Side-chain requirements for a minibinder against a Conyzicola AB hydrolase-1 domain-containing protein

A protein surface that mixes leucines, small residues and charged groups poses a double chemical problem. A binder must fit closely enough to shield the nonpolar parts from water, while leaving each charge either solvated or paired. The largely helical site considered here, on an AB hydrolase-1 domain-containing protein from Conyzicola, was a surface of this kind.

The target sequence was: MPELPATTWGDPRAARRALLVHGLTSSGATWWRVGDSLAKAGWHVTAVDLRGNGDAPVADGYAFADYAGDLPGSGWDAVVGHSLGGAVATVAALRAGFTRRLVLLDPALVLPSAELDGLLAGELGELGLDEAGFRELRPAWHPLDVSHKATATAKATADMVTRTIAHNTPWDVLDDARRLAVPTLLVGGDHAVYSMLPTATADELVAANPLIDYRVIEGSGHSPHRDRPDETLALLREWLG

The starting design, a minibinder of 77 residues, was: SEEERRLVRRVIEVLQRLVEAQKAAGKEVYELAIAYFEKVLRELDEAGDGQGEVVKRRGFDLETVEILEGFLERVEQ

Predicted complex (target, then binder):
């Protein structure tokens, strides 16, 4: 796999470096608000396009290890992963020295078969939406969240979605999460709205690994950085220091 | 190509069976997916045979169709 396309924010000479890892049918550009916010706080931020997404070429393999093997660099001061990107970042963070801290936004760590079927159907349906369709589906999202999601979705493929789910069935990186050796924040969506991170899973991880903390963004669905951006950004800045 | 169109039609048939198998709840998601593949089929018809590269980036091969058919079997159980 060639070097992944990336979007960057902030001074490349900044003392602290962050890597942002998106979920299915998204791209590095969908991190625009997080990237800008961290850059203003003195970070140099890199957001990649994962294989088969954004401007990154398609591939044959879409296992978590394939995704994780594409991630650039090492010695990151923080890695932030969302959804699929949360599972990918978890696997990558098992490499010693890959990152000093990890933040997982509503990560897809363990998904039962029924959840995977729903995810497949939902993602395939979203491939048919344009910007107006996403605006209708997500009326509370910022216009740039809608625009970047629609652009990224237009570049995604049904092959990438289908193979990502199939190549990671059963979908389970819980043992990897238990073995994380760096401070890790799990940021869940609100189950009164929607979350891919069951409370029982998060509680089990916190009990099993003293480096893992868990916070919920009240009122957020699956995408805290889009659904409740102010609260999510405040939490990121607080936790990352 | 004609092969690509056949594979897309086969996916539509799988999704239509999923809609028929679902009770009232849940079928809307599969109907959105059907609409997507109907759009892909129209694009293949408009592009003709000379546009195979575009379809490779956004279409299916046989392995992908077989994976989707396996999911149908799971949903029907």
């Amino acid at each position: 796999m060639p070097e992944l396309p990336a979007t960057t924010w902030g001074d490349p000479r900044a003392a602290r470096r962050a890597l942002l890892v998106h979920g299915l049918t998204s791209s590095g550009a969908t991190w625009w608000r997080v990237g800008d916010s961290l850059a203003k706080a003195g970070w140099h931020v890199t957001a990649v396009d994962l294989r088969g997404n954004g401007d990154a070429p398609v591939a044959d393999g879409y296992a978590f290890a394939d995704y994780a093997g594409d991630l650039p660099g090492s010695g990151w001061d923080a890695v932030v992963g969302h959804s699929l990107g949360g599972a990918v970042a978890t696997v990558a963070a098992l490499r010693a020295g890959f990152t000093r801290r990890l933040v997982l936004l509503d990560p897809a760590l363990v998904l039962p078969s029924a959840e995977l079927d729903g995810l497949l159907a939902g993602e395939l349906g979203e491939l048919g939406l344009d910007e107006a369709g996403f605006r209708e589906l997500r009326p509370a999202w910022h216009p740039l969240d809608v625009s970047h999601k629609a652009t990224a979705t237009a570049k995604a493929t049904a092959d990438m979605v289908t193979r990502t789910i199939a190549h990671n069935t059963p979908w389970d990186v819980l043992d990897d999460a238990r073995r994380l050796a760096v401070p890790t924040l799990l940021v869940g969506g609100d189950h009164a709205v929607y979350s891919m991170l069951p409370t029982a899973t998060a509680d089990e991880l916190v009990a099993a690994n003293p480096l893992i903390d868990y916070r919920v963004i009240e009122g957020s669905g699956h995408s805290p950085h889009r659904d409740r951006p102010d609260e999510t950004l405040a939490l990121l800045r607080e936790w990352l220091g | 190509s004609e092969e690509e169109r056949r594979l897309v039609r086969r996916v539509i048939e799988v999704l239509q069976r999923l809609v028929e198998a679902q009770k009232a709840a849940g079928k809307e998601v599969y109907e959105l997916a059907i609409a997507y593949f109907e759009k892909v089929l129209r694009e293949l018809d408009e592009a003709g045979d000379g546009q195979g590269e575009v379809v490779k980036r956004r279409g299916f091969d046989l392995e992908t169709v077989e994976i989707l058919e396996g999911f149908l079997e799971r949903v029907e159980q």

All structures and effects on binding described here were computed by prediction, and none was measured in a laboratory. Each trial made one or two replacements in the best design so far, termed the template.

Trial 1. When lysine was introduced in place of Ala33, in the binder's second helix, predicted binding was weakened. The replacement exchanged a methyl group for a long, positively charged chain. Neither design could be placed reliably on the target, so no contact explained the result, and the starting design remained the template.

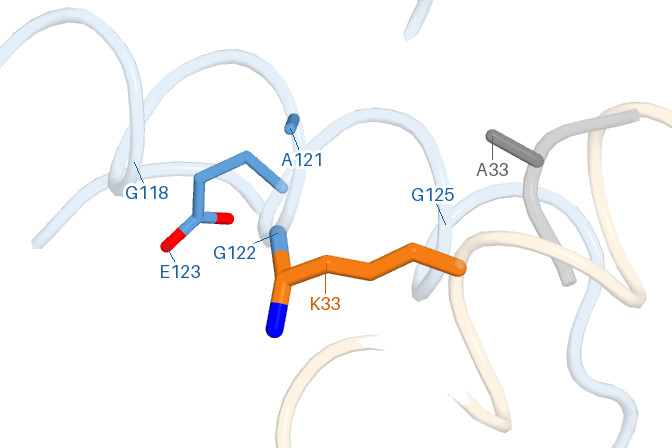
Lysine in place of binder Ala33 is shown near target Ala121, Gly122 and Glu123, with the old binder laid onto the new pose, the old side chain gray, the new one orange and target residues blue. These views use one predicted model apiece and draw its polar contacts as dashes; the text counts only contacts that most of the models share.

Trial 2. Tyrosine in place of Leu32, together with asparagine in place of Phe71, made the design a poorer binder in the prediction. Both replacements added polarity, in the second and fourth helices respectively. The binding arrangement remained uncertain, and their effects could not be separated.

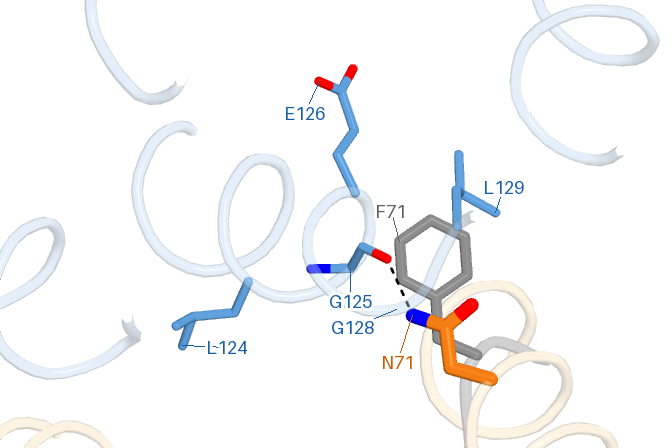
Asparagine in place of binder Phe71 is shown with target Leu124, Glu126 and Leu129, the old binder overlaid on the new pose.

Trial 3. Put simply, glutamine in place of Tyr36 was expected to make the binder hold the target less tightly. The second helix lost an aromatic ring and gained a flexible amide, but there was no dependable model of either complex to show why this mattered.

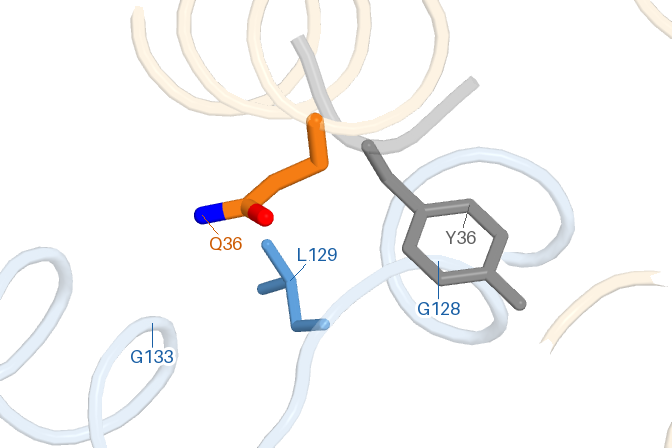
Glutamine in place of binder Tyr36 is shown with target Gly128, Leu129 and Gly133, the old binder overlaid on the new pose.

Trial 4. When leucine was introduced in place of Asp61 and tyrosine in place of Leu68, modelled binding declined. A binder loop lost a negative charge, and the fourth helix gained a phenolic ring. The binder's position was again unresolved, leaving the cause unknown, and neither replacement was kept.

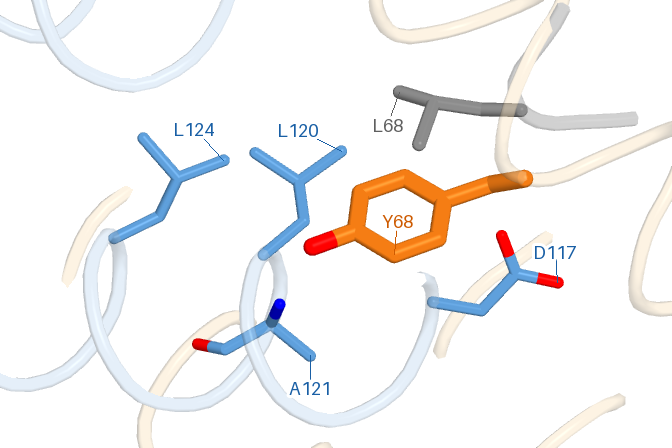
Tyrosine in place of binder Leu68 is shown with target Asp117, Leu120, Ala121 and Leu124, the old binder overlaid on the new pose.

Trial 5. Glutamate in place of Arg9, together with phenylalanine in place of Leu68, gave a better predicted binder. A well-defined complex appeared for the first time, with binder Phe68 resting against target Leu120 and Leu124, a natural setting for a nonpolar ring. Glu9, in the binder's first helix, reversed a charge but made no consistent contact with the target. Either replacement could have been responsible, and both were carried into the new template.

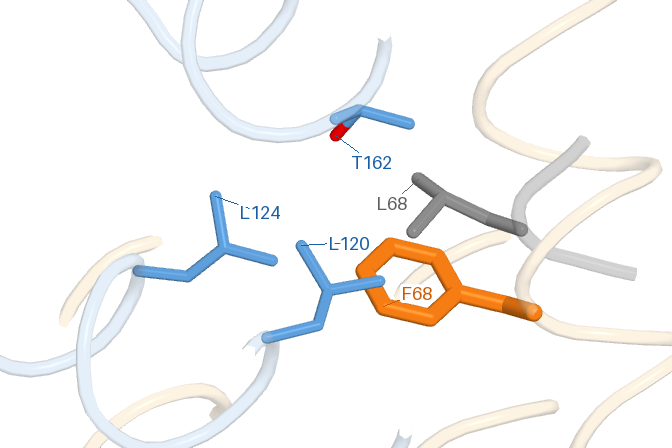
Phenylalanine in place of binder Leu68 is shown with target Leu120, Leu124 and Thr162.

Trial 6. With valine in place of Ala33, the binder was expected to hold the target far less tightly. The alanine had lain against target Ala121, whereas the variant had no reliable placement. A branched side chain may have been too bulky for this close approach, and valine also suits helices less well. The earlier result with lysine was consistent with a size limit.

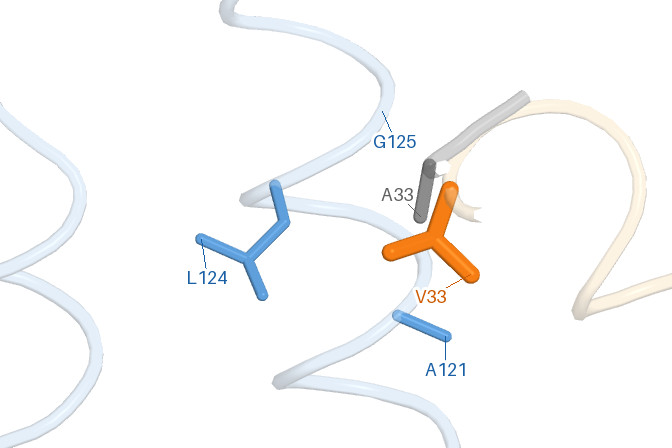
Valine in place of binder Ala33 is shown with target Ala121, Leu124 and Gly125.

Trial 7. When tyrosine was introduced in place of Phe71, computed binding was greatly weakened. The phenylalanine had contacted target Leu116, Asp117 and Leu120, and adding a single hydroxyl left the complex ill defined. That group plausibly lacked room, or lost contact with water without finding a hydrogen-bonding partner.

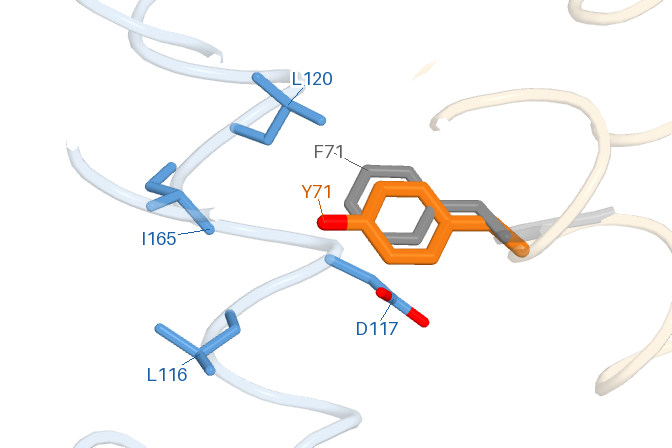
Tyrosine in place of binder Phe71 is shown with target Leu116, Asp117, Leu120 and Ile165.

Trial 8. Tyrosine in place of Gly52, in the third helix, made the design a far better binder in the prediction. Neither residue consistently touched the target, but the interface shifted elsewhere. Binder Leu32 gained contact with target Leu129, and binder Thr64 with target Ala158 and Asp159. Meanwhile, binder Val29 left target Ala121 and Gly122, and binder Tyr30 lost its hydrogen bond to target Asp117. The benefit was presumably indirect, perhaps because replacing a flexible glycine steadied the helix. Tyr52 joined the template.

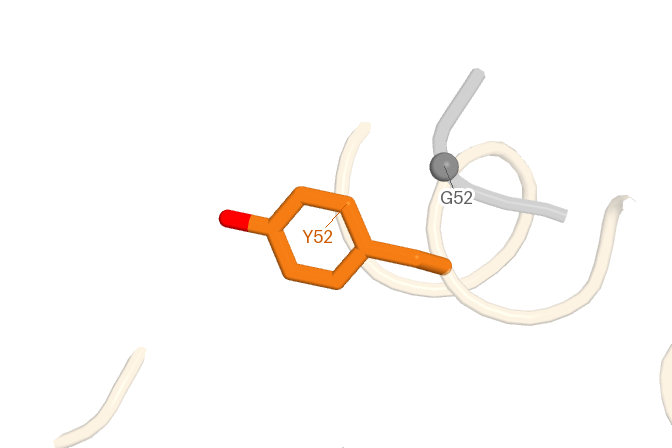
Tyrosine in place of binder Gly52 is shown, with no target residue near enough to be drawn.

Trial 9. In simple terms, proline in place of Phe71 greatly loosened the binder's predicted hold. In the current template the ring lay against target Asp117, Leu120 and Ala121, while the variant could not be positioned with confidence. Proline offers less nonpolar surface and lacks the backbone hydrogen-bond donor that a helix uses, so both packing and folding may have suffered.

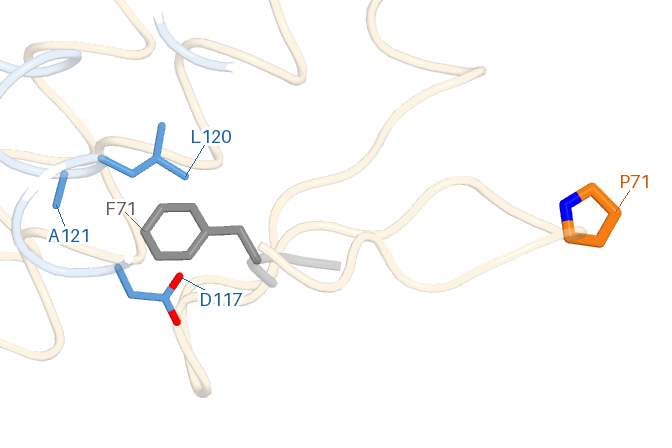
Proline in place of binder Phe71 is shown with target Asp117, Leu120 and Ala121, the variant overlaid on the earlier design's pose.

Trial 10. When methionine was introduced in place of Phe37 and histidine in place of Phe60, modelled binding fell sharply. Binder Phe37 had reached target Leu124 from the second helix, and binder Phe60 had met target Ala158 from a loop. No dependable complex remained. Exchanging two nonpolar rings for a flexible chain and a polar ring probably weakened the packing, although neither replacement was tested alone.

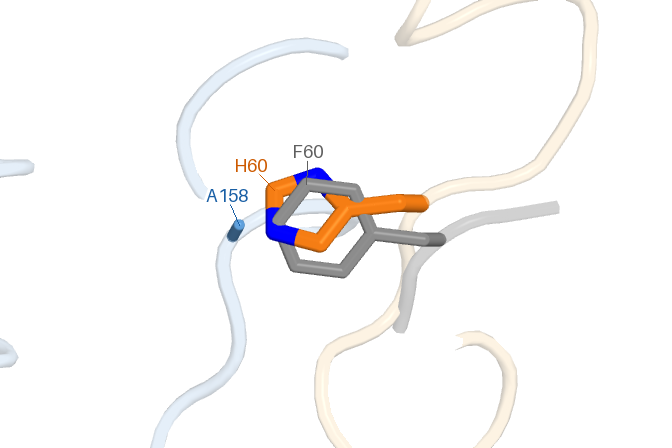
Histidine in place of binder Phe60 is shown with target Ala158.

Trial 11. Glycine in place of Glu63 gave a much poorer predicted binder. From the fourth helix, the glutamate had lain along target Arg163, formed a salt bridge with it and hydrogen-bonded to target His167. Glycine could supply none of these side-chain interactions and may also have loosened the helix, which would account for the variant's uncertain placement.

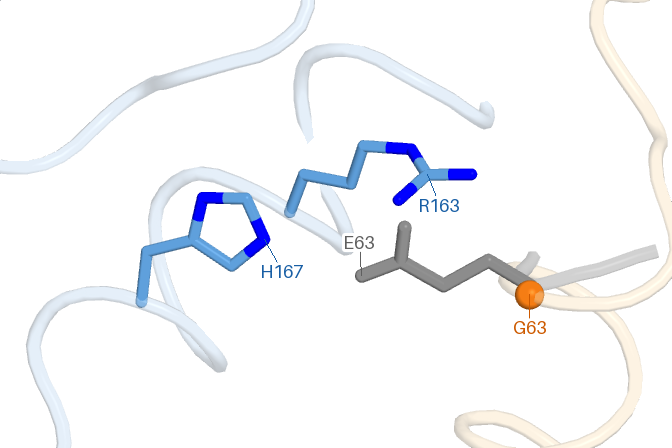
Glycine in place of binder Glu63 is shown with target Arg163 and His167.

Trial 12. With serine in place of Tyr36, the binder was expected to adhere much less tightly. The ring had covered target Leu124, Leu127 and Gly128, and without it no clear binding arrangement emerged. Glycine leaves the backbone accessible to a broad, flat side chain. Since serine kept a hydroxyl and glutamine had also fared worse, the ring's size and reach seemed to be what mattered.

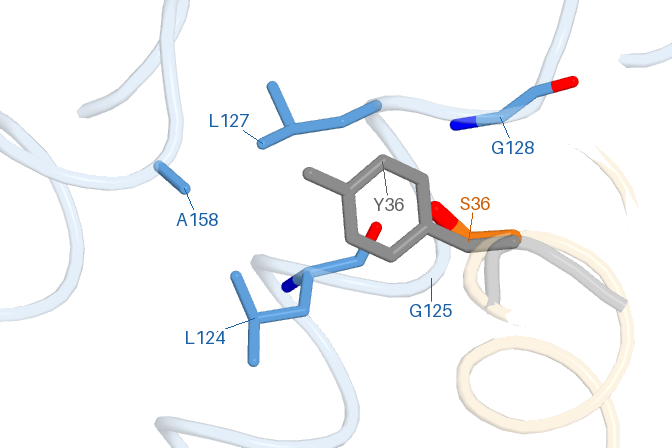
Serine in place of binder Tyr36 is shown with target Leu124, Leu127 and Gly128, the variant overlaid on the earlier design's pose.

Trial 13. When valine was introduced in place of Arg57, predicted binding was severely weakened. The arginine had only grazed target Thr157, yet the variant lost its defined position on the target. So slight a contact did not explain the result, although valine may have disturbed the binder's third helix.

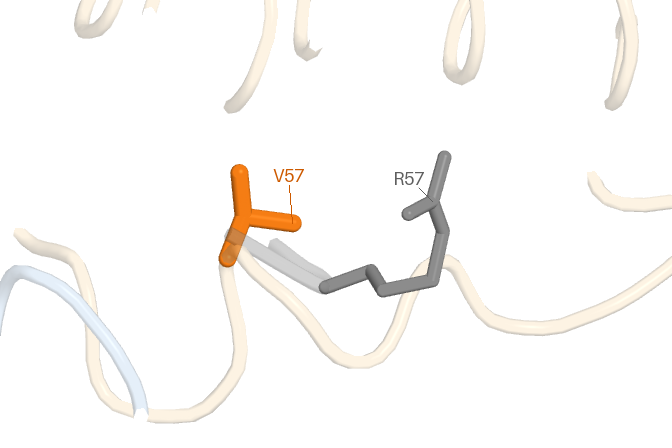
Valine in place of binder Arg57 is shown, with no target residue near enough to be drawn.

Trial 14. Tryptophan in place of Tyr36, together with tyrosine in place of Glu63, made the design a far worse binder in the model. Binder Trp36 still covered target Leu124, Leu127 and Gly128. Binder Tyr63 lay against target Arg163 and His167 and kept the hydrogen bond to the histidine, but the salt bridge disappeared. Loss of that charge pair would fit both this result and the one with glycine, although the bulkier tryptophan could also have contributed.

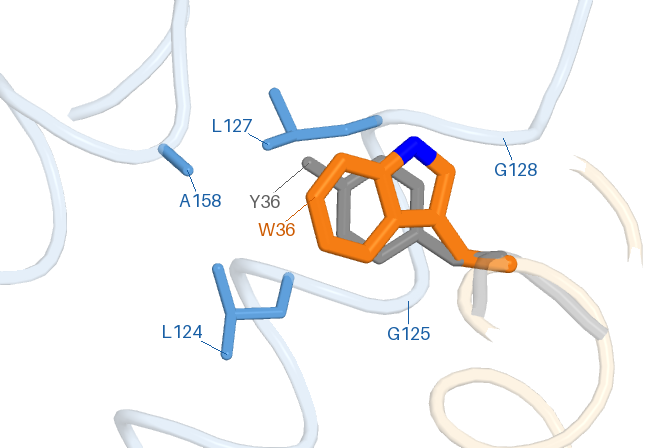
Tryptophan in place of binder Tyr36 is shown with target Leu124, Gly125, Leu127 and Gly128.

Trial 15. Put simply, asparagine in place of Phe71 and threonine in place of Arg74 made the predicted grip much weaker. Binder Asn71 touched and hydrogen-bonded to target Asp117, but lacked the ring's contacts with target Leu120 and Ala121. Further along the fourth helix, Arg74 had formed a salt bridge with the same aspartate, whereas Thr74 made no lasting contact. Binder Val29 moved from target Gly118 to Ala121 and Gly122, and binder Tyr30 regained its hydrogen bond to target Asp117. Binder Leu32 and Phe60 parted from target Leu129 and Ala158, respectively. The new interactions apparently could not offset those lost, though each replacement's share was unknown.

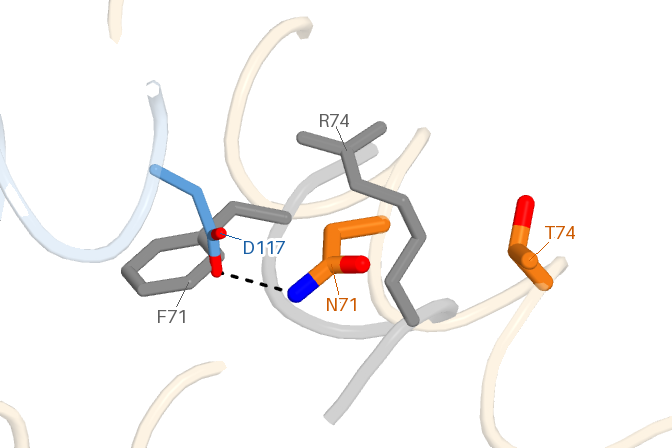
Asparagine in place of binder Phe71 and threonine in place of binder Arg74 are shown with target Asp117, the old binder overlaid on the new pose.

Trial 16. When leucine was introduced in place of Phe68, restoring the original residue, predicted binding improved. The phenylalanine had touched target Leu124, Ala158 and Thr162, while the leucine met only Thr162. Binder Tyr36 gained contact with target Gly125, and binder Phe71 lost contact with target Ala121. The smaller side chain may have let the helices settle more comfortably in this template, although the contacts alone did not establish this. The replacement was kept.

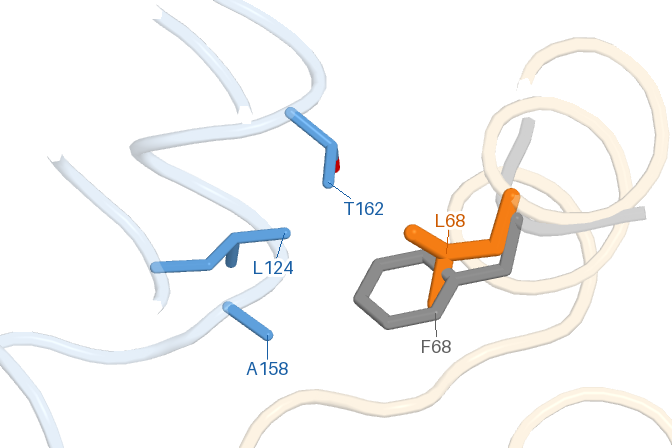
Leucine in place of binder Phe68 is shown with target Leu124, Ala158 and Thr162.

The design from this last trial was the best overall, with the sequence: SEEERRLVERVIEVLQRLVEAQKAAGKEVYELAIAYFEKVLRELDEAGDGQYEVVKRRGFDLETVEILEGFLERVEQ

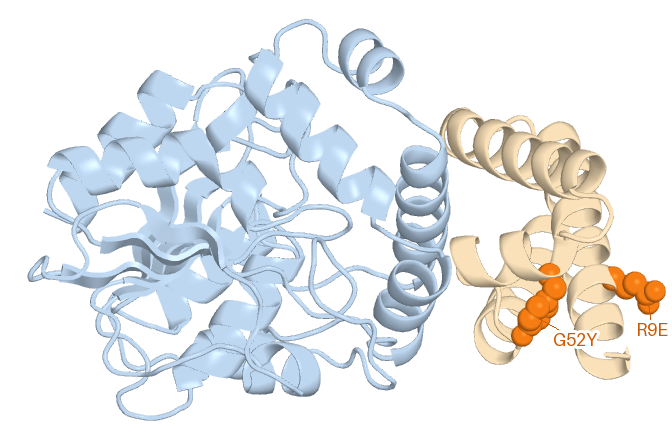
The whole final complex is shown with the target pale blue, the binder pale orange and the side chains that differ from the start, Glu9 and Tyr52, as orange spheres.

This design was predicted to bind far better than the start, yet differed from it only by glutamate in place of Arg9 and tyrosine in place of Gly52. Neither lay in the interface, which suggested that they helped the binder present a surface it already possessed. Only Tyr52 was tested on its own.

The predictions favored a binder with a nonpolar contact face bordered by matched charges. On its second helix, this meant a small Ala33 opposite target Ala121, aromatic Tyr36 and Phe37 around target Leu124, and Leu32 against target Gly125 and Leu129. On its fourth helix, Thr64, Ile67 and Leu68 gathered around target Thr162, with Thr64 supplying a hydrogen bond, while the plain ring of Phe71 met target Asp117 and Leu120. Acidic binder Asp61 and Glu63 paired with target Arg163, and basic binder Arg74 with target Asp117. The backbone of binder Arg58 and Gly59 hydrogen-bonded to that of target Ala158 and Asp159, with binder Phe60 packed alongside.

Among these interface positions, single replacements most directly supported a small residue at binder position 33, an aromatic ring at 36, glutamate at 63, leucine over phenylalanine at 68 and phenylalanine at 71. The predictions disfavored added bulk at 33, smaller polar residues at 36, loss of the acid at 63, and a hydroxyl or proline at 71. Outside the main contact face, they favored tyrosine over glycine at 52 and arginine over valine at 57.